# Tuning a nanobody against RimM

The starting design is a 113-residue nanobody modelled on the ribosome maturation factor RimM from Entotheonella.

Target: MEIMIAIGRLIKPHGLRGEVVFLPYVVEMALLPDLIGRSVVLQHPVAPVQSRTVARWRQFHKRVLMQFDGCHDISQAETLREYEVLIARHVFEPLPEGEYYWFEIEGLAVYAHDGEYLGVIEEIIYTGSNDVYVVRDADGGELMVPALCDTVSRIEVEQGEMHLWVQRQWLEF

Starting nanobody: DVQLQASGGGSVQAGGSLRLSCVASQNISRFNVMGWYRQVPGSQRERVALIRKRILTYAGSVEGRFTISRDNAKNSIYLQMNNLKPEDSAVYYCRAAGKKPYWGQGTQVTVSS

Structure prediction before any mutation:
Amino acid sequence: MEIMIAIGRLIKPHGLRGEVVFLPYVVEMALLPDLIGRSVVLQHPVAPVQSRTVARWRQFHKRVLMQFDGCHDISQAETLREYEVLIARHVFEPLPEGEYYWFEIEGLAVYAHDGEYLGVIEEIIYTGSNDVYVVRDADGGELMVPALCDTVSRIEVEQGEMHLWVQRQWLEF
Amino acid sequence: DVQLQASGGGSVQAGGSLRLSCVASQNISRFNVMGWYRQVPGSQRERVALIRKRILTYAGSVEGRFTISRDNAKNSIYLQMNNLKPEDSAVYYCRAAGKKPYWGQGTQVTVSS
């Protein structure tokens, strides 16, 4: 099985020289492996998959602008609209035990201490101290799970599961 | 409970394309893993493509030819199958897992040489 990680979306051309607005799925680009000179997979809901090499990227205000090899004008950039950017899992360096990439946490099924299924991690809020996992429950409501060792008992990335020390009622305040 | 309805199968010549759809009776944002499996009579069901939010997993035999996607607004996942080969002929099943796994009824894909 080939494991691919979606790292962001290509939104629209920027300027006339082939740059494309890239919306990363991380809060900052430093959390990604070095993309410059790297071949990435571009995936679209309908159009054929393609591979492109990232020539450069730069921060421009709140935007990330990405340019691919061979993409030199707005017409070429326009063909990349709506593509999702993927890289192979093995490009990401292993992390120390107990540390996780955002893609390992998002989408985990969350279980309370008593085994109750609480829902799926939809988002990570980065607070500057402890992260908070936003869990979408079965009724469409949200639960906030602090990323603390006395709240989270274990994370099983391969099974797609997070298990807590606490029950739902502790999370609803 | 949750019901999954798979569609989009059919017959196509080798090199052709098909798009499979799987529509859930409930909001798919509640499932942690969704995907496509396939089965040829007399063989075990094999994983074709899985999606867990940002993690996409493909069988080596379909890498670069098949694309899994999800559309939460339509409560659907899709399998875009390009450059189809006779060995891709099978019944394709969608699967969604959250509290427990749910299976669709399957849709037949037949690729003639």

Residues are numbered sequentially along each chain, without an antibody scheme. The nanobody's CDR2 lies along the target's N-terminal strand, forming backbone hydrogen bonds with target Glu2, Met4 and Ala6. CDR1 and CDR3 meet the region around target Tyr117, while the framework reaches target Gln43 and Pro45.

All structures and effects here are computed predictions, and none has been confirmed by experiment. Every swap is in the nanobody, and each mutant is compared with the parent, the best design so far.

## 1. Y58N

Tyr58 in CDR2 pairs its backbone with target Glu2 and hydrogen-bonds to target Gln43. How would Y58N change predicted engagement with the target?

It weakens it greatly, leaving no reliable pose. Asparagine can also form hydrogen bonds, but probably lacks the reach and bulk needed here.

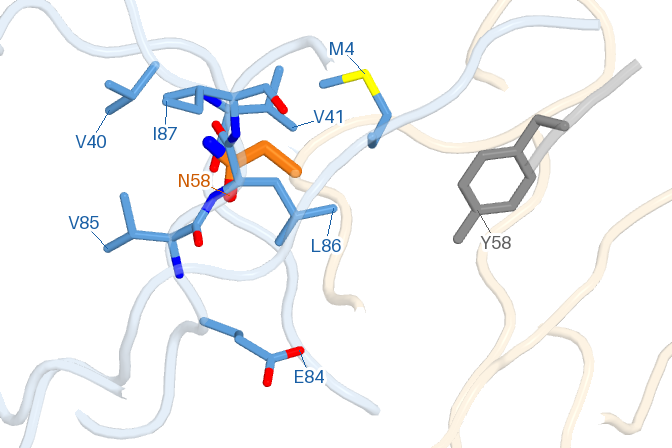
Y58N laid onto the parent's pose near Met4, Glu84 and Leu86, with the old side chain gray, the new one orange and target residues blue. Dashes in these pictures mark polar contacts in a single prediction; the discussion ignores those that don't recur across predictions.

## 2. A59I and G98F

Ala59 in CDR2 grazes target Met1, and Gly98 in CDR3 brushes target Tyr111 and Tyr117. How does the A59I, G98F mutant stack up against the parent?

Its predicted binding falls far behind. Ile59 packs against Met1 and Phe98 against Tyr117, so the new contacts do not explain the loss. Either swap could be responsible.

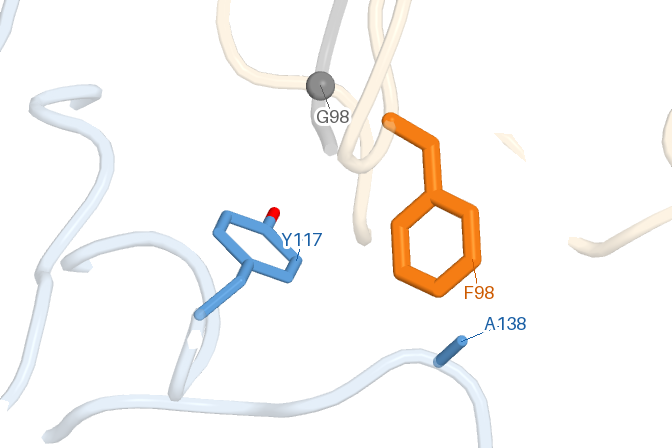
G98F beside target Tyr117 and Ala138.

## 3. Y58S

Y58S replaces the tyrosine that bonds to target Glu2 and Gln43. Is its effect on predicted affinity positive, negative or null?

It is strongly negative, and the model cannot place the nanobody with confidence. Serine offers a hydroxyl, but presumably holds it too close to the backbone to stand in for tyrosine's.

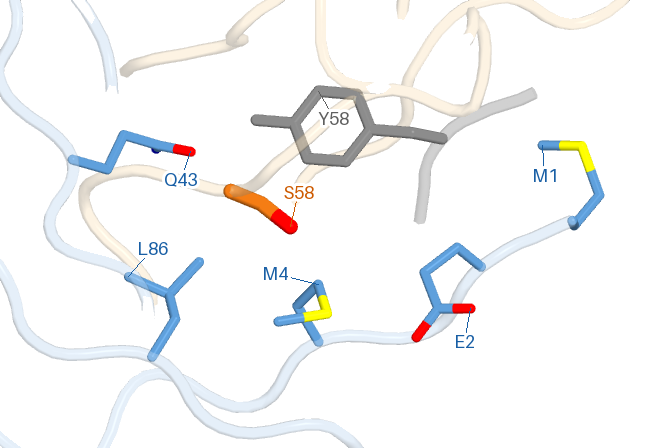
Y58S laid onto the parent's pose near target Glu2, Met4 and Gln43.

## 4. R52K and G98P

Arg52 in CDR2 hydrogen-bonds to the backbone of target Glu104 and Val157 and packs against target Gly107 and Gly160. Gly98 only skims the target. Where does the R52K, G98P mutant stand relative to the parent?

It trails in predicted binding. Lys52 retains only the Gly107 contact. Pro98 meets target Tyr117, while the nanobody's Lys99 loses it. Lysine preserves the charge but lacks arginine's branched hydrogen-bonding tip, a plausible cause, although the proline may contribute.

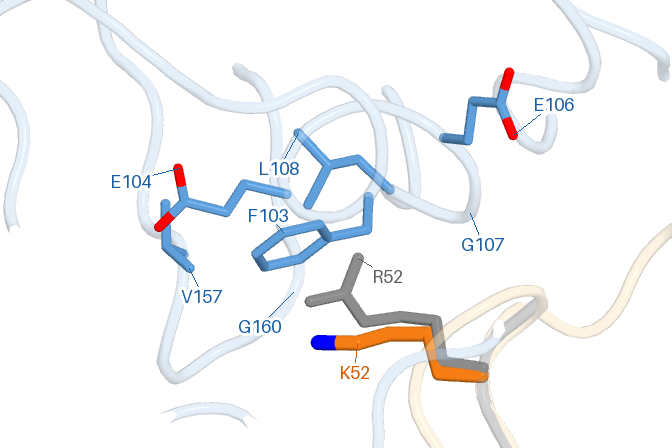
R52K among target Glu104, Gly107, Val157 and Gly160.

## 5. R52G

R52G removes the side chain that bridges target Glu104 and Val157. How would it change the modelled engagement?

It weakens it sharply. The nanobody adopts a different pose, with Gly52 just grazing target Phe173. This lone swap suggests that the arginine helps fix the binding orientation.

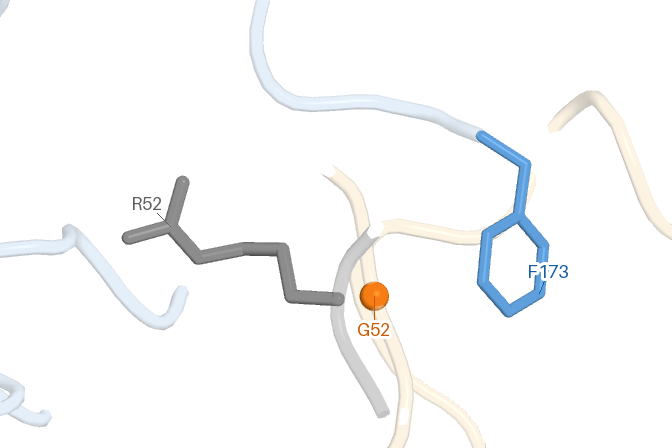
R52G near target Phe173, with the parent laid onto the mutant's pose.

## 6. F31H and L56S

Phe31 in CDR1 lightly touches target Val120, and Leu56 in CDR2 pairs its backbone with target Met4. How does the F31H, L56S mutant compare with the parent?

It is far behind in predicted binding, with no dependable pose. Both swaps make hydrophobic positions more polar. Serine may support the paired strand poorly, but histidine could instead disturb CDR1.

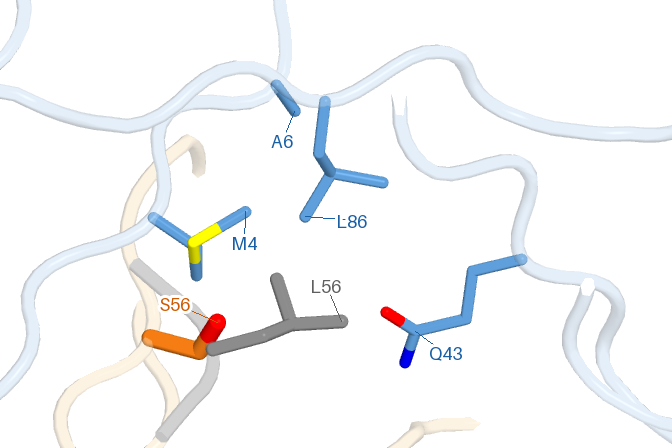
L56S near target Met4, Ala6, Gln43 and Leu86.

## 7. R30K

Arg30 in CDR1 hydrogen-bonds through its backbone to target Tyr117 and packs against target Ala138. What effect does R30K have on predicted affinity?

Essentially none, and the parent stays. Lys30 keeps the backbone bond but gives up Ala138, suggesting that this packing adds little.

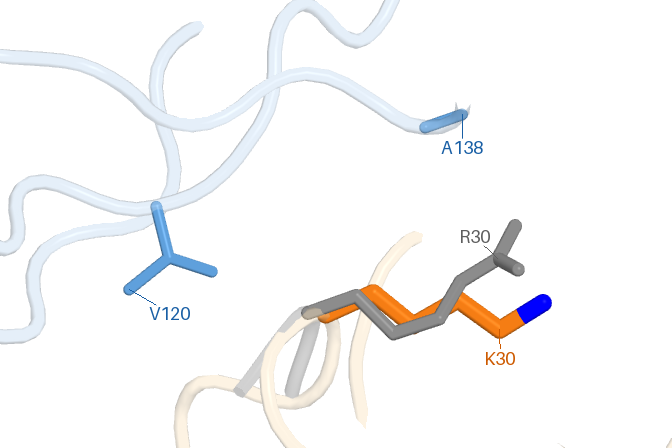
R30K beside target Val120 and Ala138.

## 8. S29Y

Ser29 in CDR1 makes only glancing contact with target Val120 and Arg136. Where does S29Y stand against the parent?

It moves ahead in predicted binding and becomes the new parent. Tyr29 packs against Arg136, and the nanobody's Asn27 gains a hydrogen bond to the backbone of target Ala138. An aromatic ring pairs well with arginine's flat, charged tip and may steady the loop.

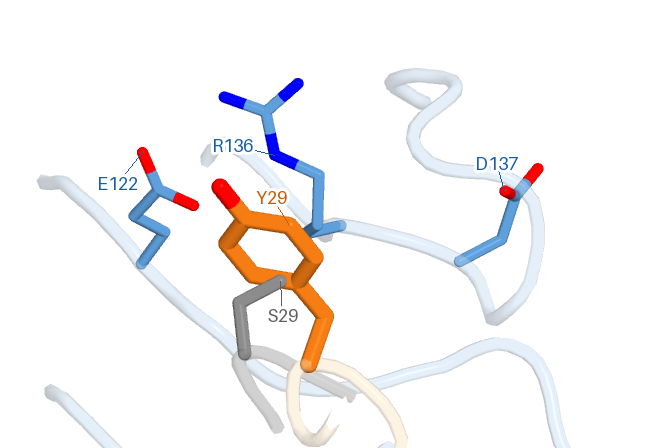
S29Y beside target Glu122, Arg136 and Asp137.

## 9. R30Y and R52L

Arg30 contacts target Tyr117 and Ala138. In this parent, Arg52 packs against target Gly107 and Gly160 and bonds to the target's Val157 backbone. How would R30Y with R52L change engagement?

The model predicts much weaker engagement. Both positions keep their packing but lose their hydrogen bonds. The nanobody's Tyr29 shifts from target Arg136 to Glu122, and its Asn27 and Tyr58 lose their bonds to target Ala138 and Gln43. Leucine's nonpolar side chain is a likely culprit, though the swaps are not separated.

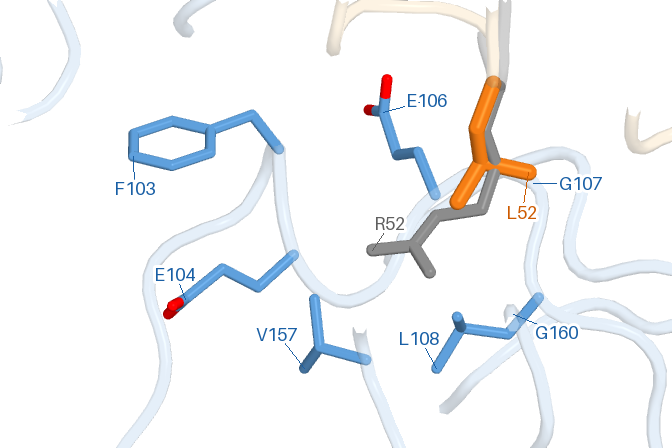
R52L among target Gly107, Val157 and Gly160.

## 10. L56F and A97K

Leu56 pairs its backbone with target Met4, while Ala97 in CDR3 has no consistent target contact. How does the L56F, A97K mutant stack up?

It is ahead in predicted binding, and both swaps pass into the new parent. Phe56 keeps the backbone bond and packs against target Ala6, Gln43 and Leu86, while framework Ser69 meets target Pro45. Lys97 makes no lasting contact. The ring filling a largely hydrophobic patch is the likelier explanation, but neither swap is tested alone.

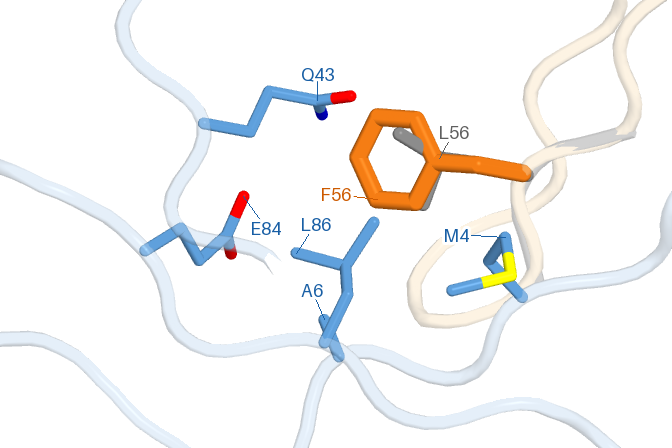
L56F among target Met4, Ala6, Gln43 and Leu86.

## 11. R52F

Arg52 now rests on target Gly107 and bonds to the backbone of target Val157. Is the predicted effect of R52F on affinity positive, negative or null?

It is heavily negative. Phe52 packs against target Gly107, Leu108 and Gly160 but loses the hydrogen bond. Extra packing apparently cannot replace arginine's interaction with the target backbone.

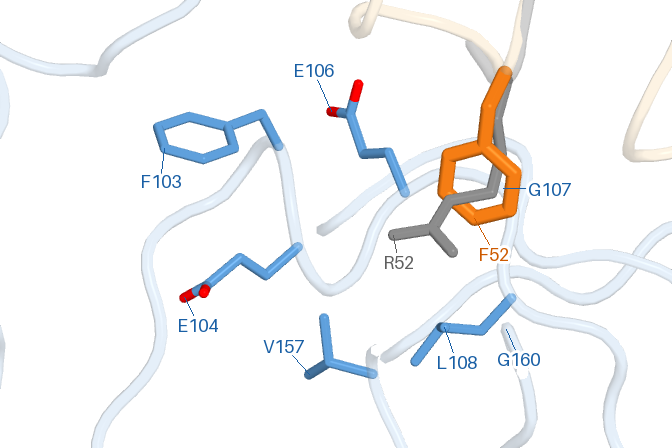
R52F among target Gly107, Leu108, Val157 and Gly160.

## 12. I55L

Ile55 in CDR2 packs against target Ile5 and Phe103. Where does I55L stand relative to the parent?

Its predicted binding is behind. Leu55 touches the same residues, but the neighboring Arg54 loses contact with Phe103. Isoleucine branches closer to the backbone, which may better suit this strand-like stretch.

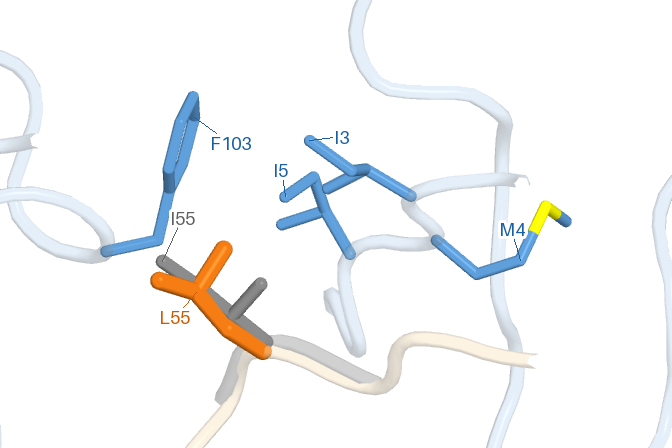
I55L beside target Ile5 and Phe103.

## 13. N32D and F56L

Asn32 in CDR1 packs against target Ala109 and Val120 and bonds to the target's Gly160 backbone. Phe56 covers target Ala6, Gln43 and Leu86. How would N32D with F56L change predicted engagement?

It weakens it. Asp32 keeps its packing but loses the bond, perhaps because aspartate cannot donate hydrogen to a backbone carbonyl. Leu56 retains only the backbone pairing with target Met4. Either loss could matter.

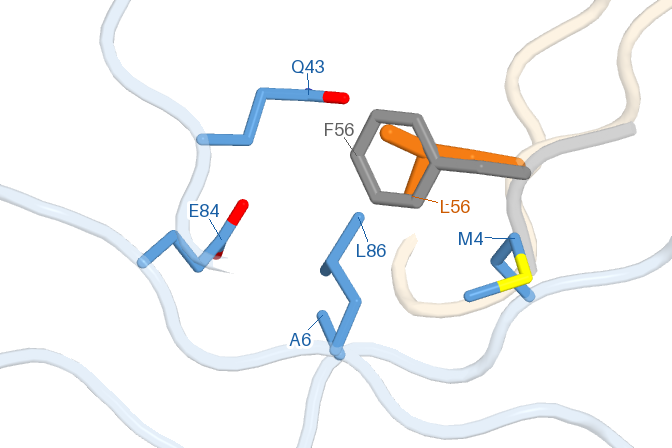
F56L among target Met4, Ala6, Gln43 and Leu86.

## 14. R54I and F56M

Arg54 in CDR2 pairs its backbone with target Ala6, packs against target Tyr25 and Phe103, and forms a salt bridge with target Glu106. Phe56 occupies the patch by target Leu86. How does the R54I, F56M mutant compare?

It falls far behind in predicted binding. Ile54 adds packing against target Ala6 and Trp102 but forfeits the salt bridge, and Met56 keeps only its backbone bond. The missing charge and ring may both contribute.

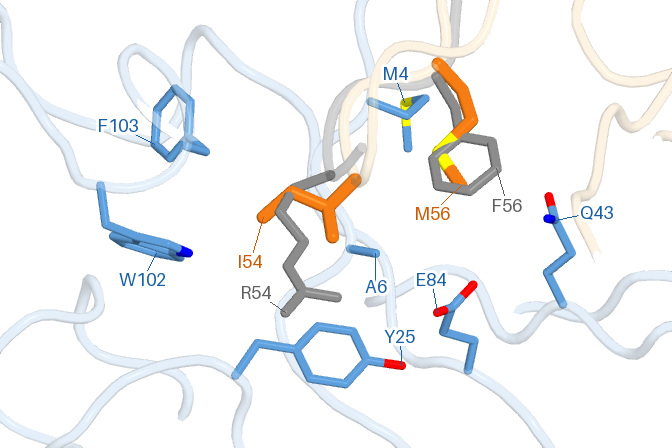
R54I and F56M near target Met4, Ala6, Tyr25, Trp102 and Phe103.

## 15. Y58F and G98Y

Tyr58 bonds to target Glu2 and Gln43, while Gly98 has no side chain to offer the target. What effect do Y58F and G98Y have on predicted affinity?

A large negative one. Phe58 keeps the backbone pairing but loses the Gln43 bond, and Tyr98 packs against target Tyr117. The missing hydroxyl may be responsible, but every mutant that replaces Gly98 also fares worse, so the cause remains open.

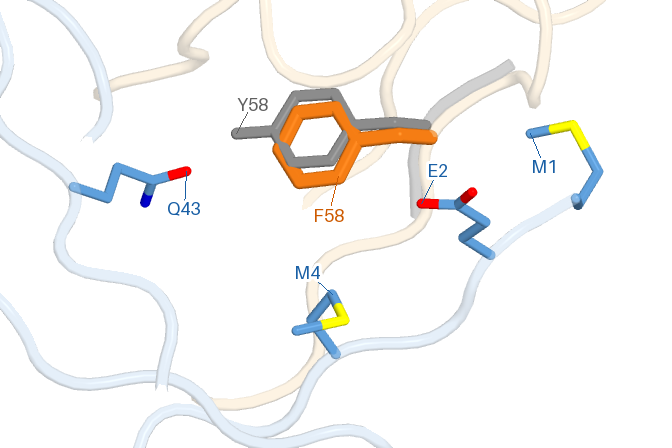
Y58F beside target Met1, Glu2, Met4 and Gln43.

## What this target wants

The best design carries S29Y, L56F and A97K. Its predicted binding is far better than the starting design's, and its interface is modelled with confidence.

Final nanobody: DVQLQASGGGSVQAGGSLRLSCVASQNIYRFNVMGWYRQVPGSQRERVALIRKRIFTYAGSVEGRFTISRDNAKNSIYLQMNNLKPEDSAVYYCRAKGKKPYWGQGTQVTVSS

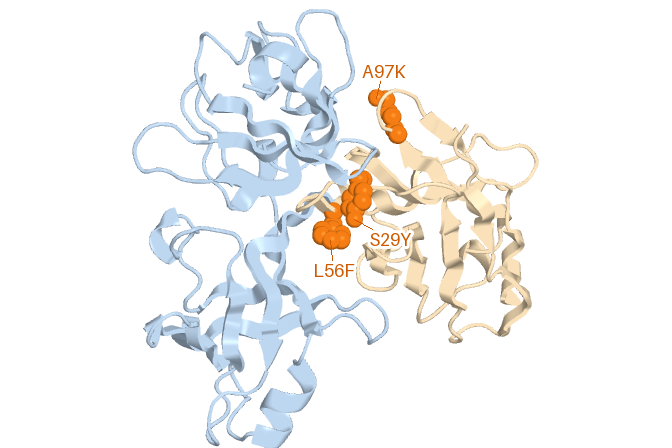
The final complex, with the target pale blue, the nanobody pale orange and the changed side chains as orange spheres.

The predictions favor an intact CDR2 paired with the target's N-terminal strand. Single swaps support arginine at nanobody position 52 to bond with the target backbone, isoleucine at 55 against target Ile5 and Phe103, and tyrosine at 58 to reach target Gln43. They also favor tyrosine at 29 against target Arg136, while position 30 accepts arginine or lysine.

Combined swaps point less firmly to Phe56 for the patch at target Ala6 and Leu86, Arg54 for target Glu106, Asn32 for target Gly160, and keeping Gly98. The value of Lys97 is unresolved.

The predictions argue against small polar residues at 58 and against trading hydrogen bonds or salt bridges for hydrophobic packing. They favor added bulk where the existing polar contacts survive, though even there it is no guarantee.